Designing a nanobody against a Microscilla DUF6265 protein

The target was a DUF6265 domain-containing protein from Microscilla, possibly just one domain of it: MRWISQWLATGCLVFITLSFGYGQMLNKLPTDKFFNQIVGTWKLNNRPVLEQWTQATSGSFQARVLDLSKGDSTFTETIRVIKDKGQVCFVAKVLEQNDGKPIKFRLAKKRKKKVIFINEKHDFPQKIEYRLKNTQTLQVQISGVVRKKVRKITFVYQRIK

The starting nanobody, numbered sequentially along its chain, was: QVQLVESGGGLVQAGGSLRLSCAASRRLRSNSAMAWFRQAPGKEREFVAKIGWRGGTPTYGDSVKGRFTISRDNAEYLVYLQMDSLKPEDTAVYYCAASPGGFGLSLEEFYFYWGQGTQVTVSS

Backbone model:
Amino acid sequence: MRWISQWLATGCLVFITLSFGYGQMLNKLPTDKFFNQIVGTWKLNNRPVLEQWTQATSGSFQARVLDLSKGDSTFTETIRVIKDKGQVCFVAKVLEQNDGKPIKFRLAKKRKKKVIFINEKHDFPQKIEYRLKNTQTLQVQISGVVRKKVRKITFVYQRIK
Amino acid sequence: QVQLVESGGGLVQAGGSLRLSCAASRRLRSNSAMAWFRQAPGKEREFVAKIGWRGGTPTYGDSVKGRFTISRDNAEYLVYLQMDSLKPEDTAVYYCAASPGGFGLSLEEFYFYWGQGTQVTVSS
Repeated sequence: MRWISQWLATGCLVFITLSFGYGQMLNKLPTDKFFNQIVGTWKLNNRPVLEQWTQATSGSFQARVLDLSKGDSTFTETIRVIKDKGQVCFVAKVLEQNDGKPIKFRLAKKRKKKVIFINEKHDFPQKIEYRLKNTQTLQVQISGVVRKKVRKITFVYQRIK
Repeated sequence: QVQLVESGGGLVQAGGSLRLSCAASRRLRSNSAMAWFRQAPGKEREFVAKIGWRGGTPTYGDSVKGRFTISRDNAEYLVYLQMDSLKPEDTAVYYCAASPGGFGLSLEEFYFYWGQGTQVTVSS
């Protein structure tokens, strides 16, 4: 009886571990192919800024942004790509702003080499576009309407890892 | 539409202090950021400090960290830059700037509103 209970407990632990591991499969997103391609470290052209994309053990993709011109290499913006209420969302958190409250953008468009996220209620940006131009070049465009005029900022990154 | 006006610049001896103020002509949105940039003659404009309106920890450029302090007064639409232990290399025109939202806040491309600047001169 005790020997069988030990086997069952061990089996439950393996089940819990496998369920945790296979919970990654439940979190698989239609954007995963795109974000898998951009895993690595990206350097912004002509600026001391890095964007680092990683895949968490859960299988979800995340990033942090390092702005080395601020004199604090640990000061980061974080990005997570999650499923929320059936939608793929790009969740950005700037620790030094908005009480650390995240800003959520929902998936609007997905291609092999491009993803677009939107939040029409945000002041700026209202649209975030990632475009992988080739394996070494990532373009990020942010845009929105500011004072009735469309404003667009384009960042070009080169892979360094 | 939004106007930013800097004040408090002037001439000061090395080791001295100045406090710059930036007044906004109207209330900024709660998710806006305010920043100070500076430009010395013949040099590119340089990030100095930033602060958000709803909180968070201010950030500073390497050259001023530990000597300068940015703060705000939400009730008065004011942002301050306290400059201590001033050095001759701090001599520049100091600009106040505002962003409508909060990404990459040390990059001047995110700042859509700018003041005219105030001169700070630090003599030896």

Nothing here was measured in a lab; every structure and every outcome was computed.

We began with N31→S, in the nanobody's CDR1, where the asparagine only grazed target H122. Placed in the starting design, our first parent, this mutation left predicted binding about where it was. The serine formed a hydrogen bond to target D123, and its backbone formed another to target Q97. Such exposed bonds may gain little over bonds to water, and the parent stayed.

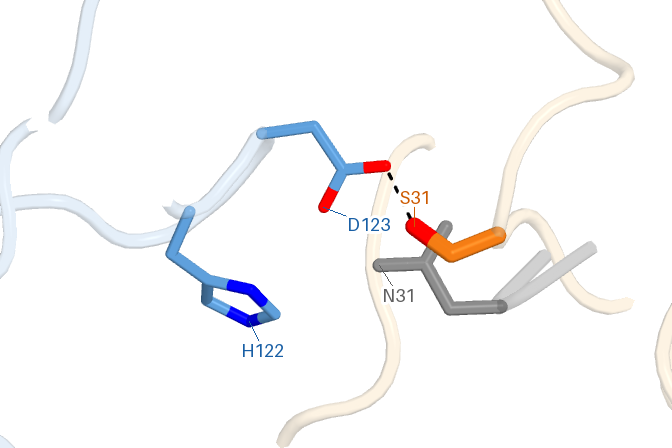
N31→S near target H122 and D123, with the old side chain in gray, the new one in orange and the target's residues in blue. In every panel, a dashed line is a polar contact in that particular model; only those that persist from model to model count as bonds in the text.

The next round took G101→E/L107→D, both in CDR3. The glycine had brushed target F124, and the leucine had rested against target R47. Looking at this pair, the computed verdict on binding was unfavorable. The model could not place the variant with confidence, so there were no new contacts to read. A carboxylate may have been unwelcome beside an aromatic ring, or the leucine's nonpolar surface may have been missed. We could not tell which, and neither mutation was kept.

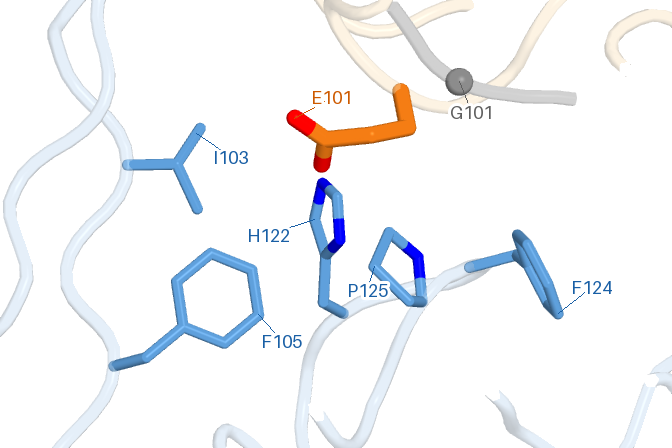
G101→E, with target F124 and P125 and the nearby I103, F105 and H122.

Then came S32→D/F112→H. S32, in CDR1, had no consistent contact, while F112, in CDR3, sat against F124, V146, R151 and I153 of the target. Honestly, this mutant looked like a step backward in the prediction. Again no reliable pose emerged. I would suspect the smaller, more polar histidine in that largely greasy site, although the new charge at position 32 could also have contributed. The pair was dropped.

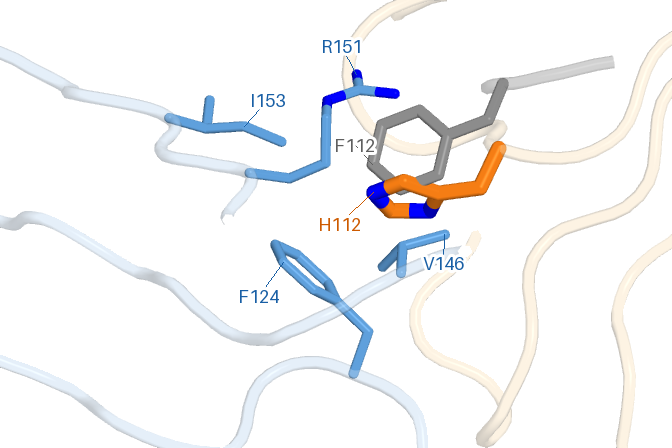
F112→H among target F124, V146, R151 and I153.

With F110→Q, the round changed a CDR3 ring that lay on the target's strand residues I142, I153 and F155. When binding was assessed, the variant was predicted to bind less strongly than the parent. Its position on the target was uncertain. Those three side chains offer an amide no hydrogen-bonding partner, which plausibly made glutamine a poor match. The parent kept its phenylalanine.

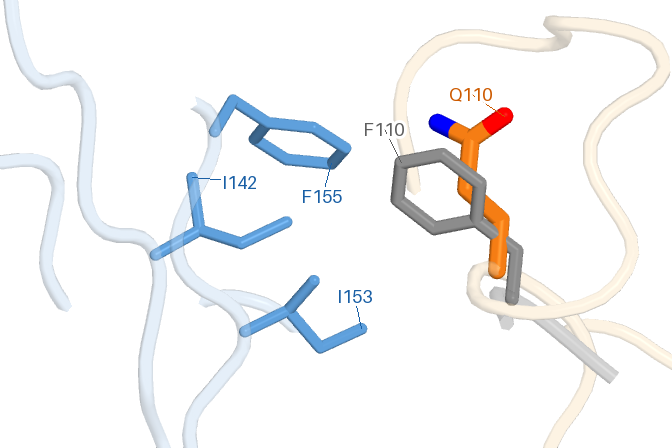
F110→Q beside target I142, I153 and F155.

Next was L107→F, at the CDR3 leucine that leaned on target R47. Here the mutation raised predicted binding. The phenylalanine kept R47 and also reached target L44, V49 and F155. Over in CDR2, the nanobody's K50 came to rest on target E96, and its T59 made a hydrogen bond to the same residue. The larger ring probably covered a hydrophobic patch that leucine had left unused. This variant became the parent.

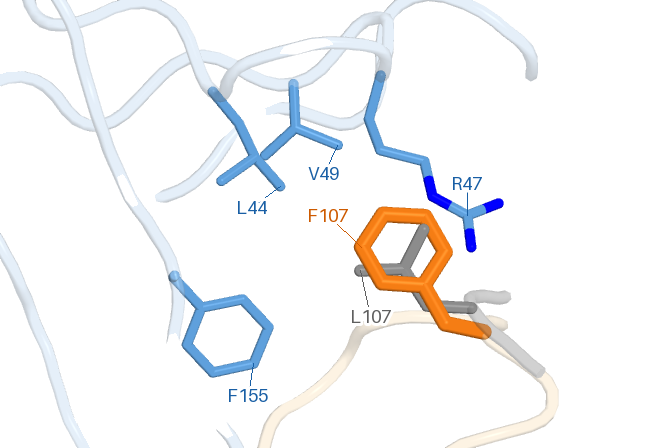
L107→F with target L44, R47, V49 and F155.

The following round tried M34→I, at a CDR1 position with no lasting contact with the target. Next to the parent, the variant was predicted to bind about equally well. Isoleucine stayed away from the target too. The contacts from nanobody K50 and T59 to target E96 disappeared, suggesting that they mattered little in this design. The methionine stayed.

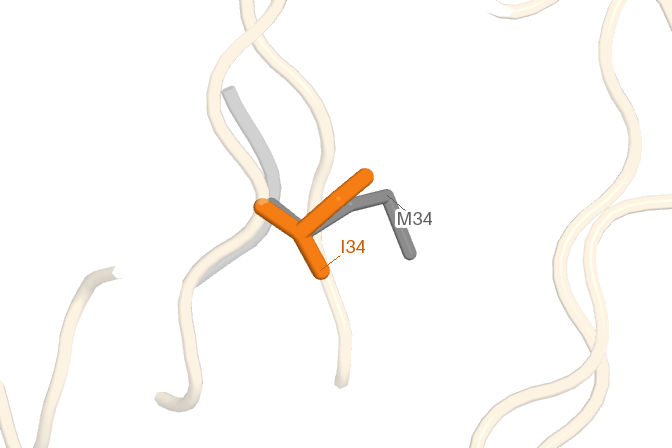
M34→I, with no target residue close enough to be drawn.

We returned to CDR3 with F112→Y. The phenylalanine still lay against target F124, V146, R151 and I153, with a backbone hydrogen bond to target R147. Placed in the parent, the mutation shifted predicted binding unfavorably, and by a large margin. The model found no pose it could trust. Tyrosine adds only a hydroxyl, so the likely reading is that this site had no room for it, or no partner to repay the loss of its water. The mutation was discarded.

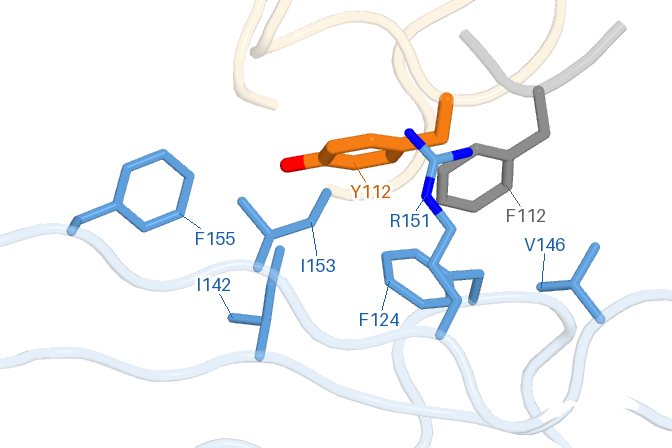
F112→Y surrounded by target F124, I142, V146, R151, I153 and F155.

After that came G102→N, at a CDR3 glycine that lightly touched target V94, Q97 and F124. Looking at this mutation, the computed verdict on binding was favorable. The asparagine settled against target Q97 and formed a hydrogen bond with it. Elsewhere, nanobody K50 lost target E96, nanobody Y113 left target R147, and nanobody R26 moved near that same arginine, a pairing of like charges. Giving the target's polar loop an amide partner apparently outweighed those costs, and N102 joined the parent.

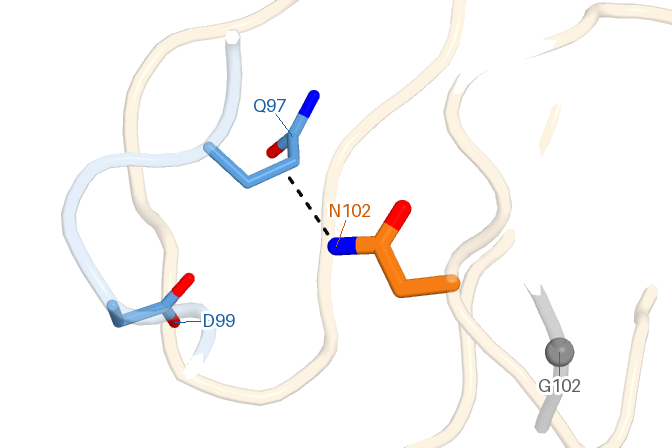
G102→N near target Q97 and D99, with the old binder laid onto the new pose.

The next round combined G55→S/F110→L. G55, in CDR2, had just skimmed target D99, and F110 lay on target I153 and F155. Honestly, this mutant looked like an improvement in the model. The serine made a hydrogen bond to target E96, while the leucine kept only light contact with target I142, I153 and F155. Nanobody T57 settled on target E96 and Q97, and nanobody D62 on target K70, though N102 no longer lay against Q97. The new bond may have helped, and leucine, unlike the earlier glutamine, kept position 110 hydrophobic. Neither mutation could be credited alone, and both were carried forward.

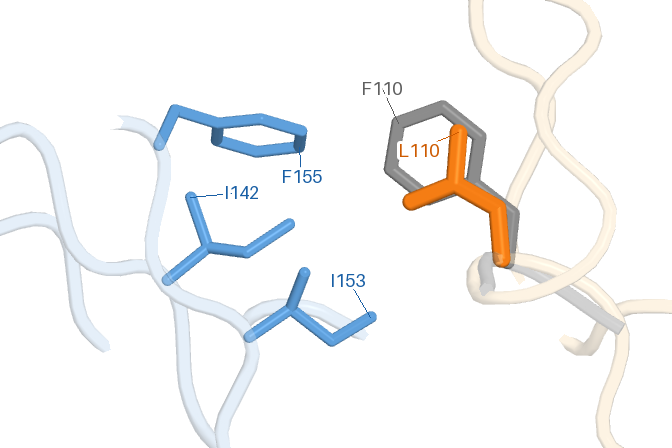
F110→L beside target I142, I153 and F155.

Then we had P100→H, at a CDR3 proline resting on target F124 and V146. With binding assessed again, the variant was expected to bind less strongly than the parent. Histidine kept V146 and both touched and hydrogen-bonded to target D123, but it gave up F124. Nanobody S55 and N102 lost the hydrogen bonds that each had been making to target E96, although T59 gained one, and nanobody K50 approached the like-charged target K70. Proline's rigid ring may have held CDR3 in a useful shape, and it was retained.

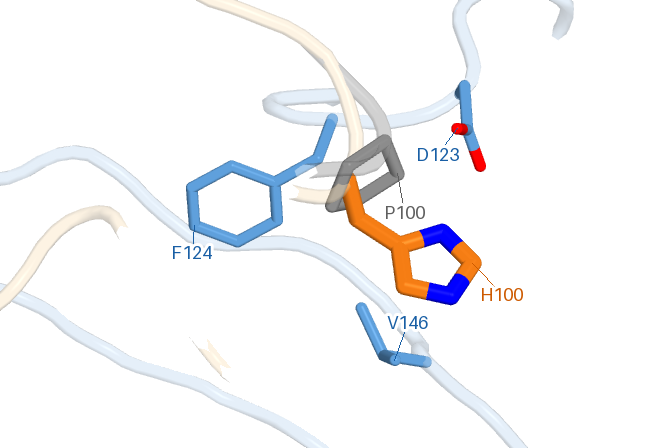
P100→H with target D123, F124 and V146.

In S55→K/E109→L, the CDR2 serine had been hydrogen-bonded to target E96, and the CDR3 glutamate had formed a salt bridge with target R47. Here the pair lowered predicted binding. The lysine lay along target N98 and D99 without forming a salt bridge, and the leucine moved onto target I153. The nanobody's E108 took over the bridge to R47, but its N102 lost the bond to E96. Weaker ties to E96 could explain the result, as could the change at 109. Both mutations were set aside.

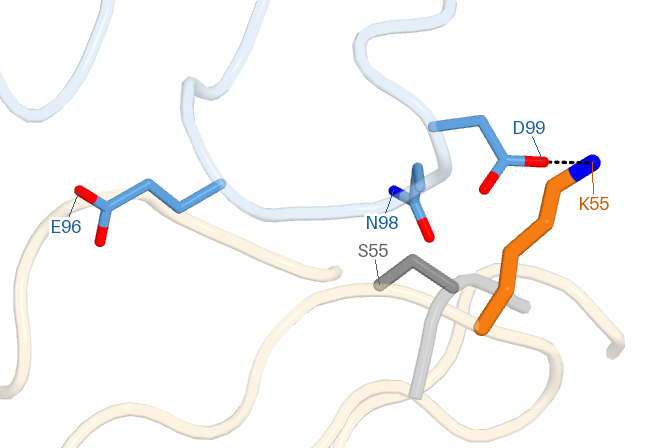
S55→K near target E96, N98 and D99.

Another round paired T57→Q/F112→M. The CDR2 threonine sat on target E96 and Q97, and F112 occupied its site among target F124, V146, R151 and I153. Next to the parent, this variant was predicted to bind worse. Glutamine kept E96 and made a hydrogen bond to the backbone of Q97. Methionine held three of the ring's partners and had a backbone bond to target R147, but missed I153, and nanobody S106 lost its bond to target K70. A flexible chain probably filled the site less well than a flat ring, though the glutamine may have shared the blame. The parent was unchanged.

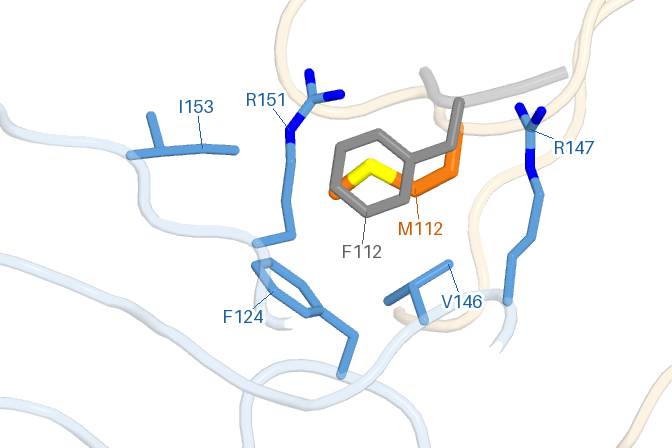
F112→M among target F124, V146, R147, R151 and I153.

Next came L110→T, where the leucine made only glancing contact with target I142, I153 and F155. Placed in the parent, this mutation shifted predicted binding sharply for the worse. Threonine just reached I153. The nanobody's S55 and N102 lost their bonds to target E96 and its L105 left target V49, while its Q1 gained a bond to target R147. Taken with the glutamine result, this suggested that position 110 needed a sizeable nonpolar side chain, even one that touched lightly. Leucine remained.

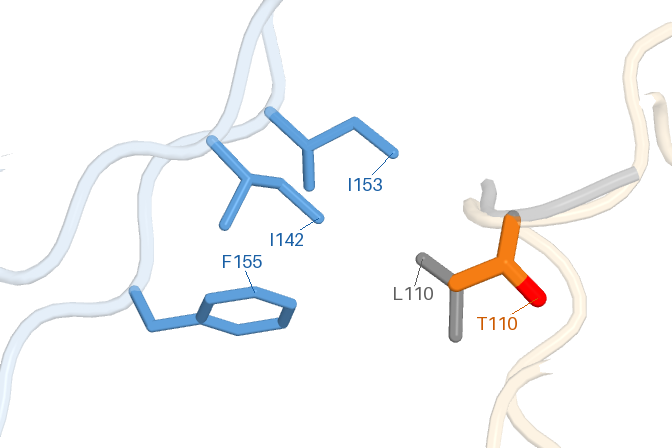
L110→T beside target I142, I153 and F155.

With G52→N, the round turned to a CDR2 glycine that had no regular contact with the target. Looking at this mutation, the predicted binding verdict was favorable. The asparagine lay against target E96 and hydrogen-bonded to it, and nanobody K50 formed a salt bridge with the same glutamate. In exchange, nanobody S55 lost its bond there, and nanobody D62 and S106 let go of target K70. An amide and a lysine together probably served that carboxylate better than the serine had. This variant became the parent.

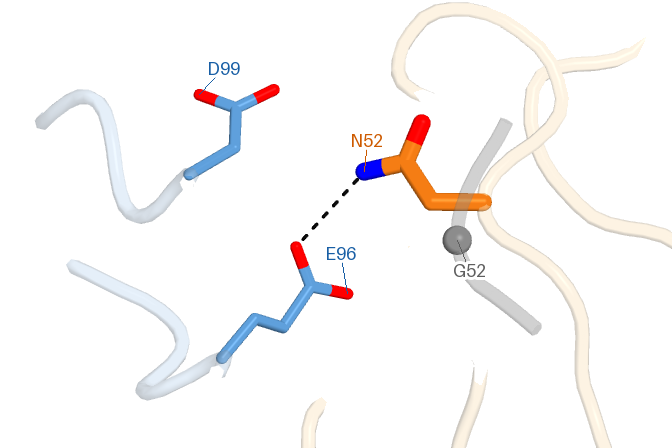
G52→N near target E96 and D99.

We then tried Y111→F, at a CDR3 tyrosine with no persistent target contact. Honestly, the mutant looked like a step backward in the calculation. Phenylalanine did not engage the target either, yet the salt bridge from nanobody K50 to target E96 vanished. Local contacts did not explain this; perhaps the hydroxyl had supported the nanobody's own loop structure. The tyrosine was kept.

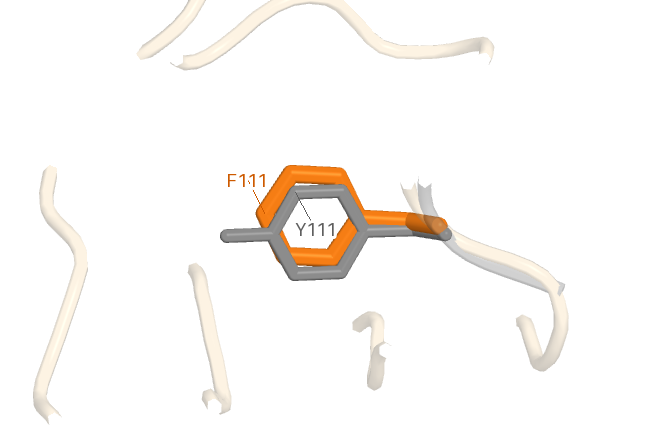
Y111→F, with no target residue near enough to be shown.

The best design overall carried G52→N/G55→S/G102→N/L107→F/F110→L. It had a confidently modelled interface and was predicted to bind far better than the start.

Its sequence was: QVQLVESGGGLVQAGGSLRLSCAASRRLRSNSAMAWFRQAPGKEREFVAKINWRSGTPTYGDSVKGRFTISRDNAEYLVYLQMDSLKPEDTAVYYCAASPGNFGLSFEELYFYWGQGTQVTVSS

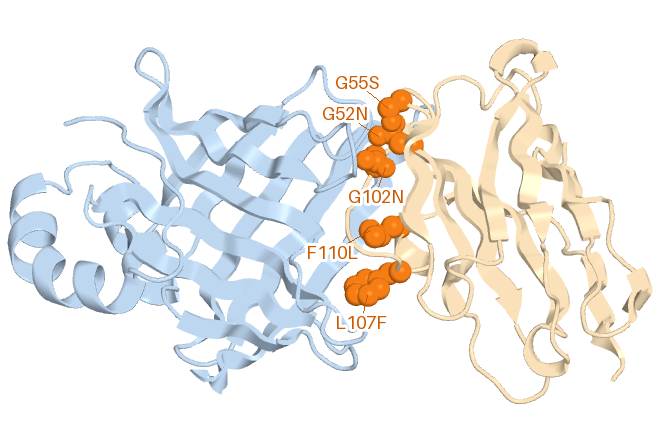
The whole final complex, with the target in pale blue, the binder in pale orange and the side chains that differ from the start as orange spheres.

So what did this target want? The predictions favored hydrophobic CDR3 side chains across its strands and neighboring loops. That meant nanobody F107 on target L44, R47, V49 and F155, nanobody F112 on target F124, V146, R151 and I153, proline at 100, and leucine or phenylalanine at 110. The nanobody's F103, on target F124, P125 and I142, and its L105, on target V49 and V65, extended that surface, though neither was varied.

Around target E96, the predictions favored hydrogen-bond donors and a positive charge: the nanobody's N52, N102 and K50, with its T57 lying alongside. Nanobody E109 supplied a salt bridge to target R47, though its value was never isolated. The predictions argued against polar side chains at 110, against replacing P100 or F112, even by tyrosine in the latter case, and against assuming that a residue like Y111 was free to change because it made no steady contact with the target.